# Fitting a nanobody to an Xcc1710-like domain

How do you cover a greasy patch when charged side chains crowd its edges? Burying hydrocarbon is favorable, but stripping water from a charge is costly unless a partner replaces it. That is the problem on an Xcc1710-like domain-containing protein from Maricaulaceae, where leucine, valine and isoleucine lie among glutamates and arginines.

Here is the target: MPPRAPAYQVPPIDAFGDGGFRIGGVRHEGAIALVDGAVRAWPVGEDPKALAVSDFETFLNPDDKPDVVVLGLGAKVVHPPAAVRQAFLDAGVGLEALDTPAACRVYNILAGEARRVWAALIAV

Here is the starting nanobody: EVQLVESGGGLVQAGGSLRLSCVASGIISNLEGMAWYRQPPGNERDWVATIFRGFIGYADSVKGRFTVSRDNAKNTLYLQMNSLEPEDTATYYCWDILEDIWGQGTLVTVSS

Computed backbone of the complex, before any changes:
């Protein structure tokens, strides 16, 4: 479980595992997106290599986009597809691609400052 | 495996300064995501500062007094602590956020 993190403007990730997450005390099953603190189901499979640019439309909207997305790619460190990395670069949105446990820890540390930090997390 | 060893703690009078070091050792070490926490006697471990790539953040209670920095050539994370107060008395820990590894801590005692 992540250690006690900085004061938040948004709910922290309290737990992960068993195919889901606990956010602000509420359990969510499967992959999720965190958008300004709101939890949404993220309808992707468990294979990070199958991710496509279309799976990230919410994060790359030129009218409303975060400063950075923390991307959790499952149990092990892998690279997201090159097309996904290029789309984030083109949109001027930072991308921190990590294994999901590391992504949860990084999200909790970075969230709550003036910077807009969103997340996209494959469950473990 | 990465190991973290803190040093530089000790006894200091209020108003004084200390510089803590956290040396990372092992085959794979990554100072890109590191934090300092402290545990005051009889209390829970509290966040102090974070350095993650281009982000640096501080707890409100230490802003303007503490500075985190790193020296990648020496695999070392630093915490410069100035204008120390008795309330800063704690065991200070470094944390590798990406590997989820903690050091064993270094004790800082600030006397009034």
């Amino acid at each position: 479980m992540p250690p006690r993190a900085p004061a938040y403007q948004v709910p922290p990730i309290d737990a992960f595992g068993d195919g889901g997450f606990r956010i602000g005390g509420v359990r969510h099953e499967g992959a999720i997106a965190l958008v300004d603190g709101a939890v949404r189901a993220w309808p992707v499979g468990e294979d990070p290599k199958a991710l496509a640019v279309s799976d990230f439309e919410t994060f790359l909207n030129p009218d409303d986009k975060p400063d950075v997305v923390v991307l959790g790619l499952g149990a092990k460190v892998v690279h997201p597809p090159a097309a996904v990395r290029q789309a984030f670069l083109d949109a001027g949105v930072g991308l921190e691609a990590l294994d999901t446990p590391a992504a949860c820890r990084v999200y909790n540390i970075l969230a709550g400052e003036a910077r807009r930090v969103w997340a996209a997390l494959i469950a473990v | 495996e990465v190991q973290l060893v803190e040093s530089g703690g000790g006894l200091v009078q209020a108003g004084g300064s200390l510089r803590l070091s956290c040396v990372a050792s092992g085959i794979i070490s990554n100072l890109e995501g590191m934090a300092w926490y402290r545990q005051p006697p009889g209390n829970e471990r509290d966040w102090v500062a974070t350095i993650f790539r281009g982000f640096i953040g501080y707890a409100d209670s230490v802003k303007g007094r503490f500075t985190v920095s790193r020296d990648n050539a020496k695999n070392t994370l630093y915490l410069q602590m100035n204008s120390l107060e008795p309330e800063d008395t704690a065991t200070y820990y470094c944390w590798d956020i990406l590997e989820d590894i903690w050091g064993q801590g270094t004790l800082v005692t600030v006397s009034s």

Numbering runs sequentially along each chain, without an antibody scheme. Every structure and outcome here is a model's prediction, and real binding may differ.

Initially, the nanobody's CDR2 loop lies against target Glu96 and the helix bearing Val106, Ile109 and Leu110. CDR3 gathers around target Arg105, while the framework reaches the target's N-terminus. Each mutant is built on the current lead and compared with it. All edits are in the nanobody.

## 1. Positions 50, 95 and 100

Thr50 to Lys, Trp95 to Tyr and Asp100 to Glu together rank far worse than the starting design. No reliable pose emerges. Thr50 and Trp95 rest on target Ile109 in the lead, and Asp100 forms a salt bridge with target Arg105. A charge beside isoleucine may be costly, but any of these edits could be responsible.

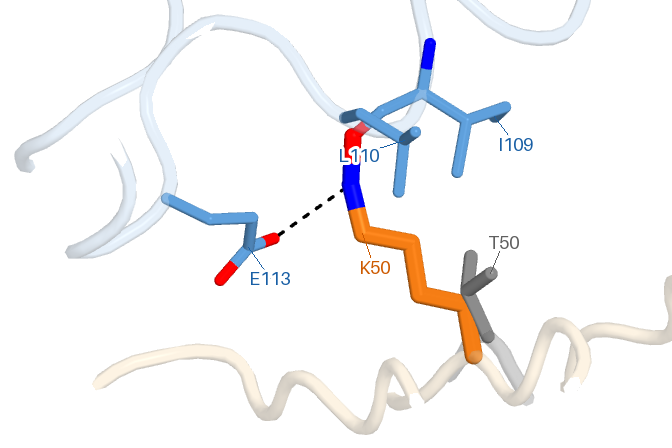
Thr50 to Lys near target Ile109, Leu110 and Glu113, with the old side chain gray, the new one orange and target residues blue. Here and below, any dashes link polar atoms that lie close in one sampled model; the discussion ignores those that don't recur across predictions.

## 2. Positions 52 and 53

With Phe52 to Ala and Arg53 to Gly, the mutant ranks far worse and cannot be placed confidently. Look at what goes: a ring covering target Glu96, Val106 and Leu110, and a salt bridge to Glu96. Shrinking both CDR2 side chains probably sacrifices shape and charge matching at once.

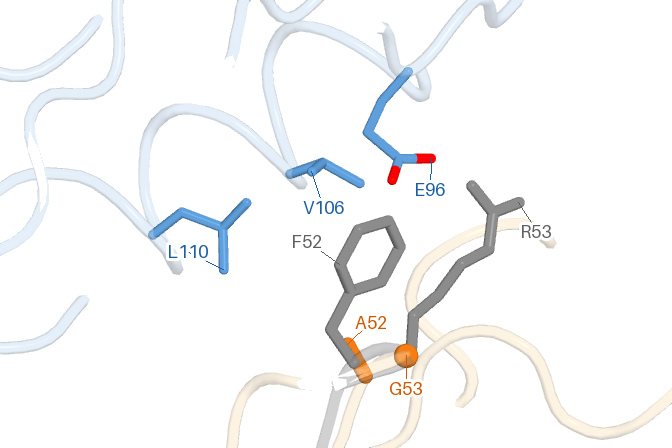
Phe52 to Ala and Arg53 to Gly, overlaid on the earlier pose beside target Glu96, Val106 and Leu110.

## 3. Positions 98 and 99

Next come Leu98 to Ile and Glu99 to Pro, which rank worse. The nanobody docks differently. Its Leu98 had packed against the target's own Leu98 and hydrogen-bonded through its backbone to target Arg105; now isoleucine merely grazes target His79 and Arg85, and proline His79. Both newcomers restrict the backbone and may reshape CDR3.

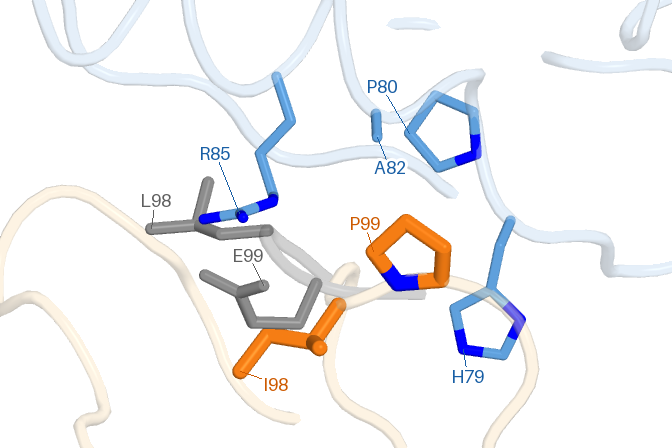
Leu98 to Ile and Glu99 to Pro near target His79 and Arg85, with the old binder overlaid on the new pose.

## 4. Positions 55, 97 and 98

Combining Phe55 to Tyr, Ile97 to Gln and Leu98 to Ser gives a mutant that ranks far worse. Its placement is uncertain. The original side chains cover target Leu110, Val106 and Leu98, respectively. Making them all more polar plausibly undermines that packing, though we cannot single one out.

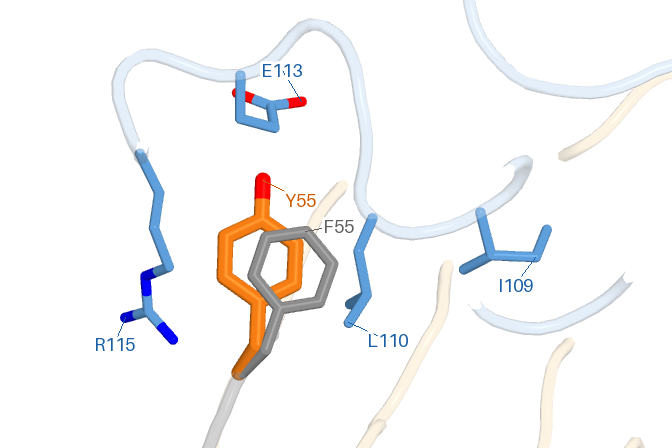
Phe55 to Tyr, overlaid on the earlier pose near target Ile109, Leu110, Glu113 and Arg115.

## 5. Positions 54 and 97

Gly54 to Lys with Ile97 to Val ranks better and becomes the current lead. Valine keeps the backbone hydrogen bond to target Arg105 but meets Ile109 instead of Val106, while lysine only brushes target Glu96. The pose shifts: nanobody Phe55 reaches target Val68, and framework contacts with target Arg4 and Pro6 are lost. Perhaps the smaller valine helps the loops settle, but the credit is shared.

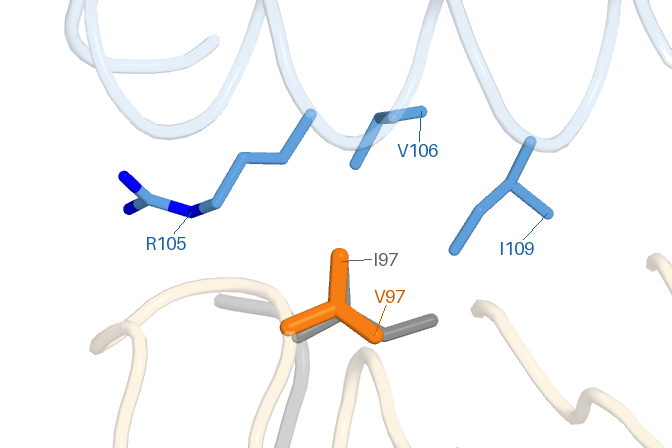
Ile97 to Val beside target Arg105, Val106 and Ile109.

## 6. Positions 52, 98 and 99

The mutant carrying Phe52 to Arg, Leu98 to Ile and Glu99 to Asp ranks far worse. No dependable complex is predicted. Phe52 sits against target Leu98, Val106 and Leu110, a likely poor home for a charge even with Glu96 nearby. Isoleucine could also disturb CDR3's fit against target Leu98 and Ala102.

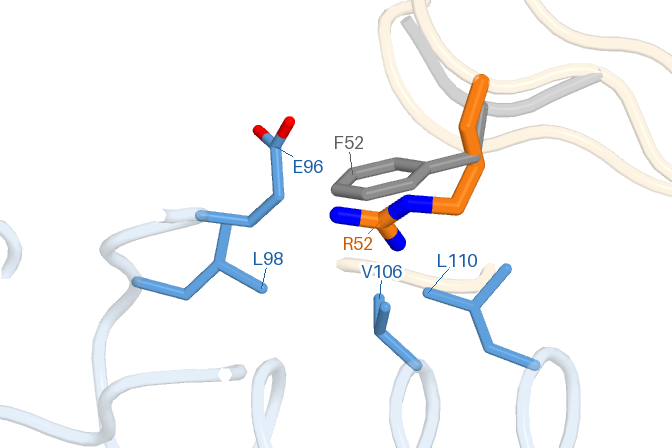
Phe52 to Arg, overlaid on the earlier pose among target Glu96, Leu98, Val106 and Leu110.

## 7. Positions 99 and 100

What about Glu99 to Arg with Asp100 to Glu? The pair ranks far worse, leaving the pose unresolved. In the lead, Glu99 skims target Arg105 and Asp100 forms a salt bridge with it. The new arginine may repel Arg105, and the longer acid may misplace its carboxylate.

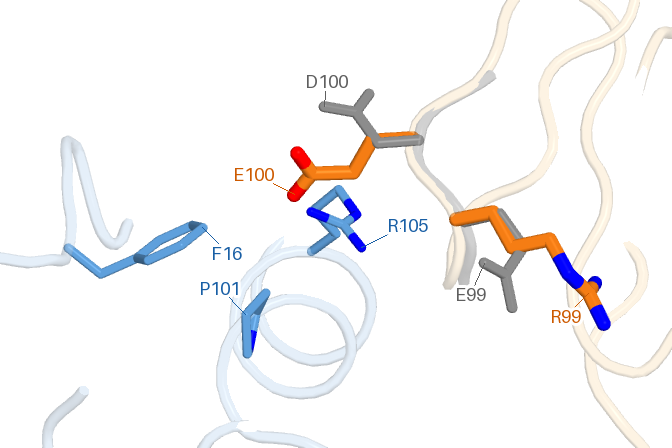
Glu99 to Arg and Asp100 to Glu, overlaid on the earlier pose near target Phe16, Pro101 and Arg105.

## 8. Positions 53 and 55

Arg53 to Pro plus Phe55 to Leu ranks far worse. The model finds no convincing arrangement. Proline cannot replace the salt bridge to target Glu96, and leucine offers less surface than the ring spanning target Val68, Glu96, Leu110 and Arg115. Either loss could matter.

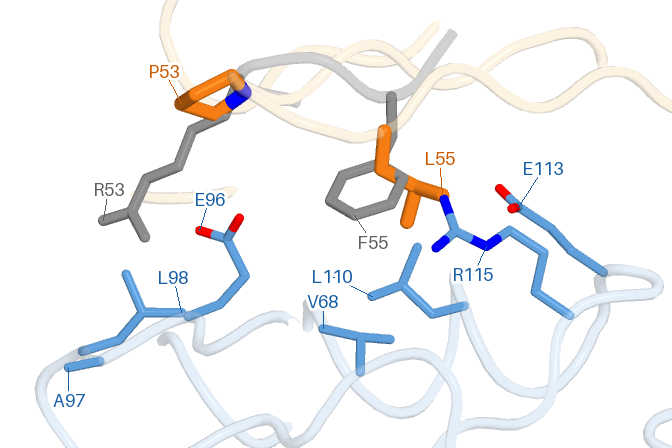
Arg53 to Pro and Phe55 to Leu near target Val68, Glu96, Leu110 and Arg115.

## 9. Position 53

On its own, Arg53 to Leu ranks far worse. Leucine lies against target Glu96 but cannot pair with its charge, and a new hydrogen bond from nanobody Thr50 to target Glu113 does not compensate. We can infer that covering this acid is no substitute for giving it a partner.

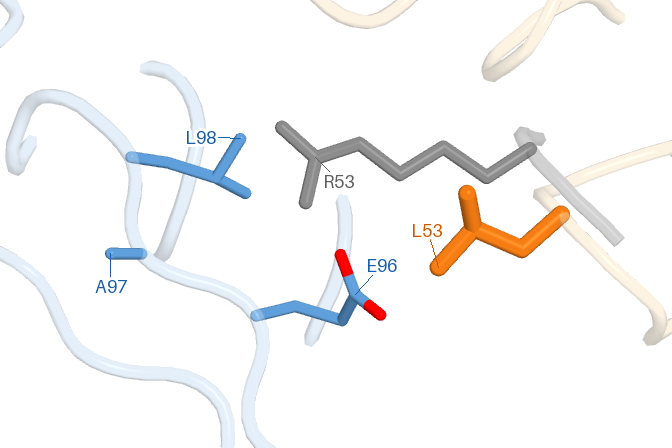
Arg53 to Leu beside target Glu96, Ala97 and Leu98.

## 10. Position 50

Thr50 to Leu ranks better, and we carry it forward. Threonine touched target Ile109; leucine reaches Leu110 as well, and framework Trp47 now meets Ile109. Replacing a small polar side chain with a larger nonpolar one seems to cover this face of the helix more fully.

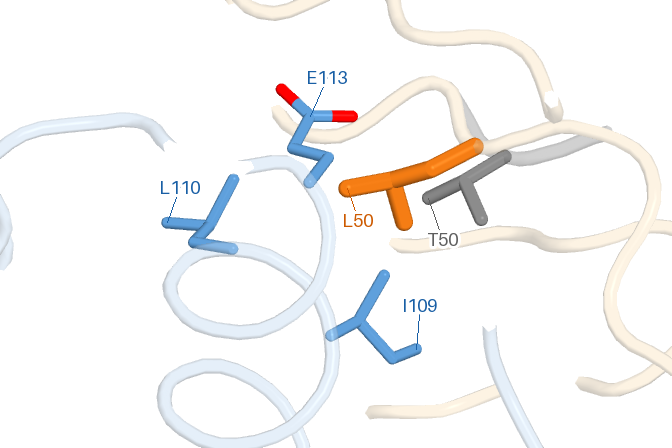
Thr50 to Leu near target Ile109, Leu110 and Glu113.

## 11. Positions 53 and 56

Pair Arg53 to Lys with Ile56 to Trp, and the mutant ranks far worse. Lysine preserves the salt bridge to target Glu96 but lacks arginine's hydrogen bond to the backbone of target Ala97. Tryptophan keeps a backbone hydrogen bond to target Arg115, while nanobody Leu98 loses target Ala102. Charge alone may be insufficient at 53, though tryptophan's bulk could also be responsible.

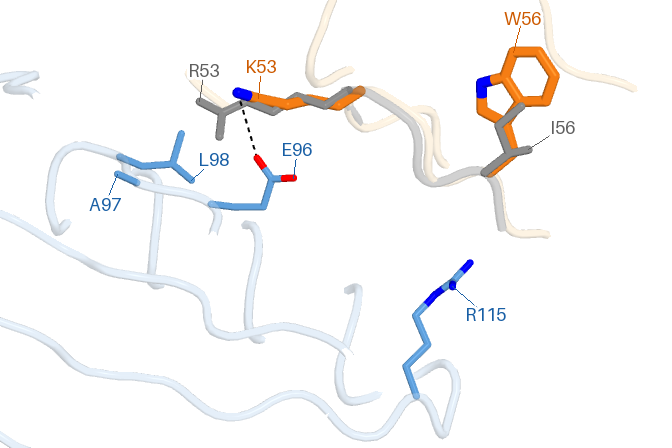
Arg53 to Lys and Ile56 to Trp near target Glu96, Ala97 and Arg115.

## 12. Positions 55, 57 and 99

Together, Phe55 to Tyr, Gly57 to Val and Glu99 to Ile rank better, giving a new current lead. Tyrosine gives up target Val68, stays against Glu96 and Arg115, and adds a hydrogen bond to Glu96. Valine packs against target Glu113, which glycine hardly reached. Isoleucine, like glutamate, only grazes target Arg105. The CDR2 contacts may explain the gain. Tyr55 also appeared in mutant 4, so its setting seems to matter.

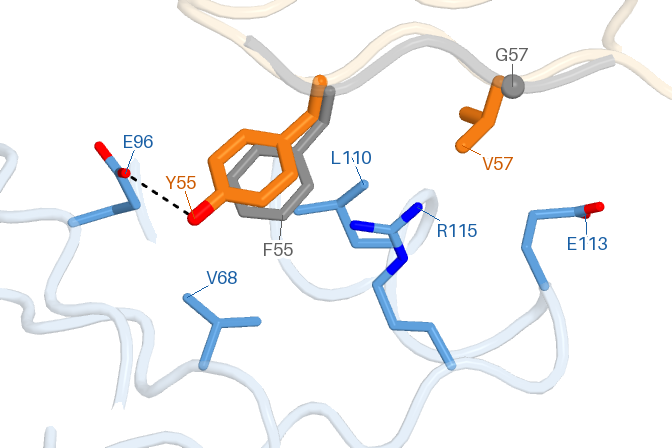
Phe55 to Tyr and Gly57 to Val near target Val68, Glu96, Glu113 and Arg115.

## 13. Positions 52 and 97

Phe52 to Leu with Val97 to Ile ranks far worse. Leucine retains the ring's partners, but isoleucine loses target Val106, which valine reaches in the current lead. Nanobody Tyr55 leaves target Glu96 for Leu110, and Arg53 loses target Leu98. Despite a new backbone hydrogen bond from nanobody Tyr58 to target Arg115, these modest shape changes seem to unsettle their neighbors.

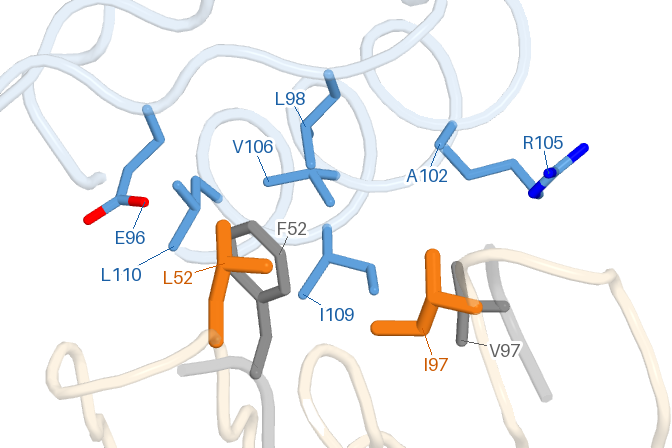
Phe52 to Leu and Val97 to Ile near target Glu96, Leu98, Val106 and Ile109.

## 14. Positions 97, 98 and 100

With Val97 to Tyr, Leu98 to Val and Asp100 to Glu, the design ranks far worse. No pose is trustworthy. All three original residues contact target Arg105, with 97 and 98 hydrogen-bonding through their backbones. Tyrosine may crowd the helix, and valine may fall short of target Leu98 and Ala102.

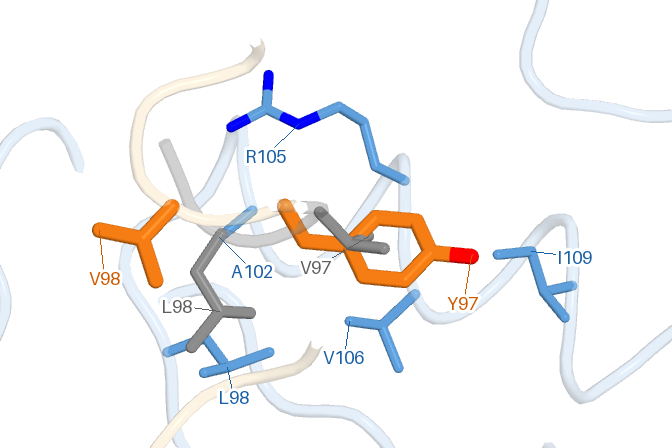
Val97 to Tyr and Leu98 to Val, overlaid on the earlier pose near target Leu98, Ala102, Arg105 and Val106.

## 15. Position 58

Tyr58 to Leu ranks about level with the current lead, which stays. Either side chain only skims target Glu113, so this position probably contributes little. Nanobody Asp60 comes close to the like-charged Glu113, without an evident net penalty.

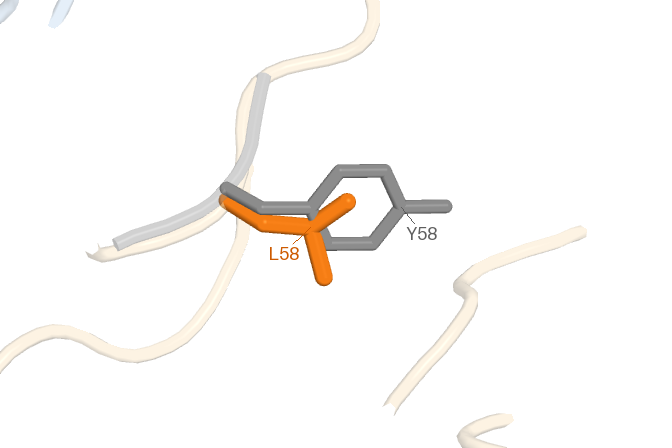
Tyr58 to Leu, with no target residue close enough to be drawn.

## 16. Positions 52 and 100

The combination of Phe52 to Leu and Asp100 to Tyr ranks far worse. Its docking is uncertain. We lose the ring against target Glu96, Leu98 and Val106, along with the acid beside target Arg105. This echoes mutant 13, although the leucine is again not tested alone.

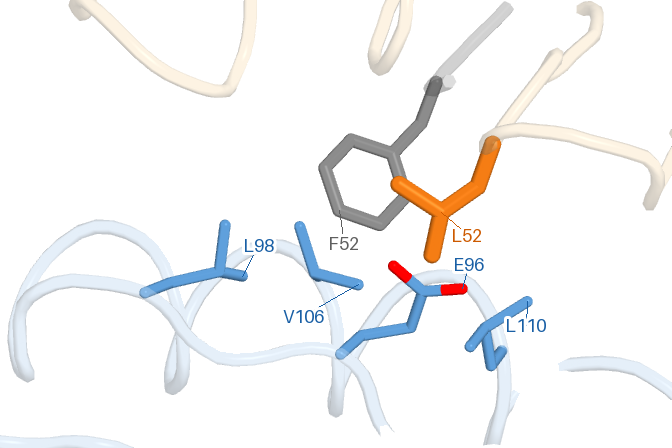
Phe52 to Leu near target Glu96, Leu98, Val106 and Leu110.

## 17. Position 100

Asp100 to Phe, by itself, ranks far worse. Both residues pack against target Arg105, and this lead shows no salt bridge there, so the contacts do not explain the drop. Aspartate's charge or compact shape may matter, and shape could also account for the poor showing of mutants containing Glu100.

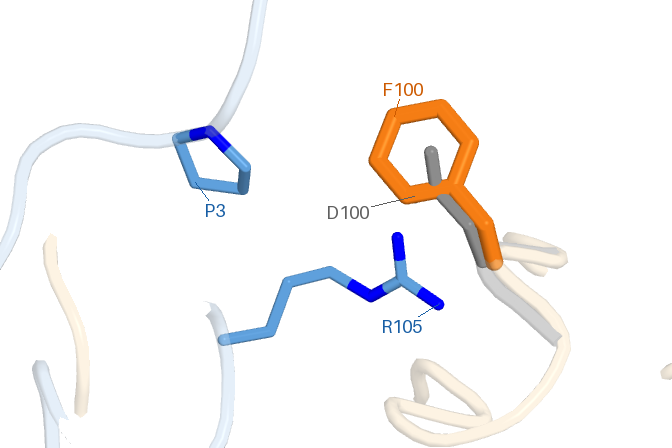
Asp100 to Phe near target Pro3 and Arg105.

## What this target wants

The best design overall is mutant 12: EVQLVESGGGLVQAGGSLRLSCVASGIISNLEGMAWYRQPPGNERDWVALIFRKYIVYADSVKGRFTVSRDNAKNTLYLQMNSLEPEDTATYYCWDVLIDIWGQGTLVTVSS

It carries Thr50 to Leu, Gly54 to Lys, Phe55 to Tyr, Gly57 to Val, Ile97 to Val and Glu99 to Ile. It ranks far better than the start, with a confidently predicted interface.

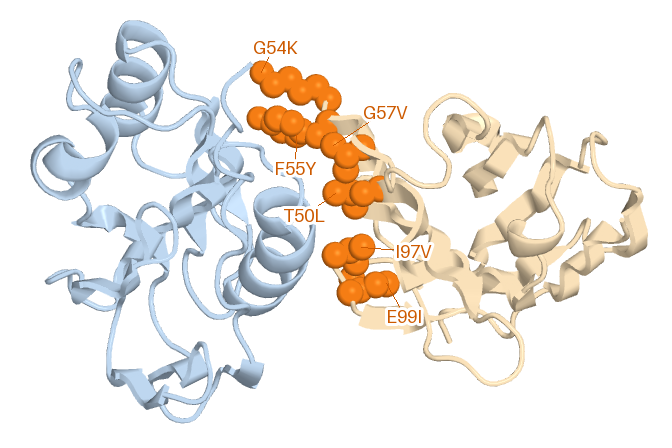
The final complex, with the target pale blue, the binder pale orange and side chains that differ from the start as orange spheres.

The predictions favor nonpolar cover over the target's hydrophobic patch: nanobody Leu50 on Ile109 and Leu110, Phe52 on Leu98 and Val106, and Trp47 and Trp95 on Ile109. In CDR3, they favor a compact Val97 and Leu98, whose backbones bond to target Arg105, with Asp100 alongside. At the rim, they favor Arg53 and Tyr55 as polar partners for target Glu96, and Val57 against target Glu113.

Single edits argue most clearly against leucine at 53 and phenylalanine at 100, while position 58 looks tolerant. Combined edits suggest, less firmly, avoiding charges at 50 and 52, smaller side chains at 52, and polar or bulky ones at 97, as well as replacements for Leu98.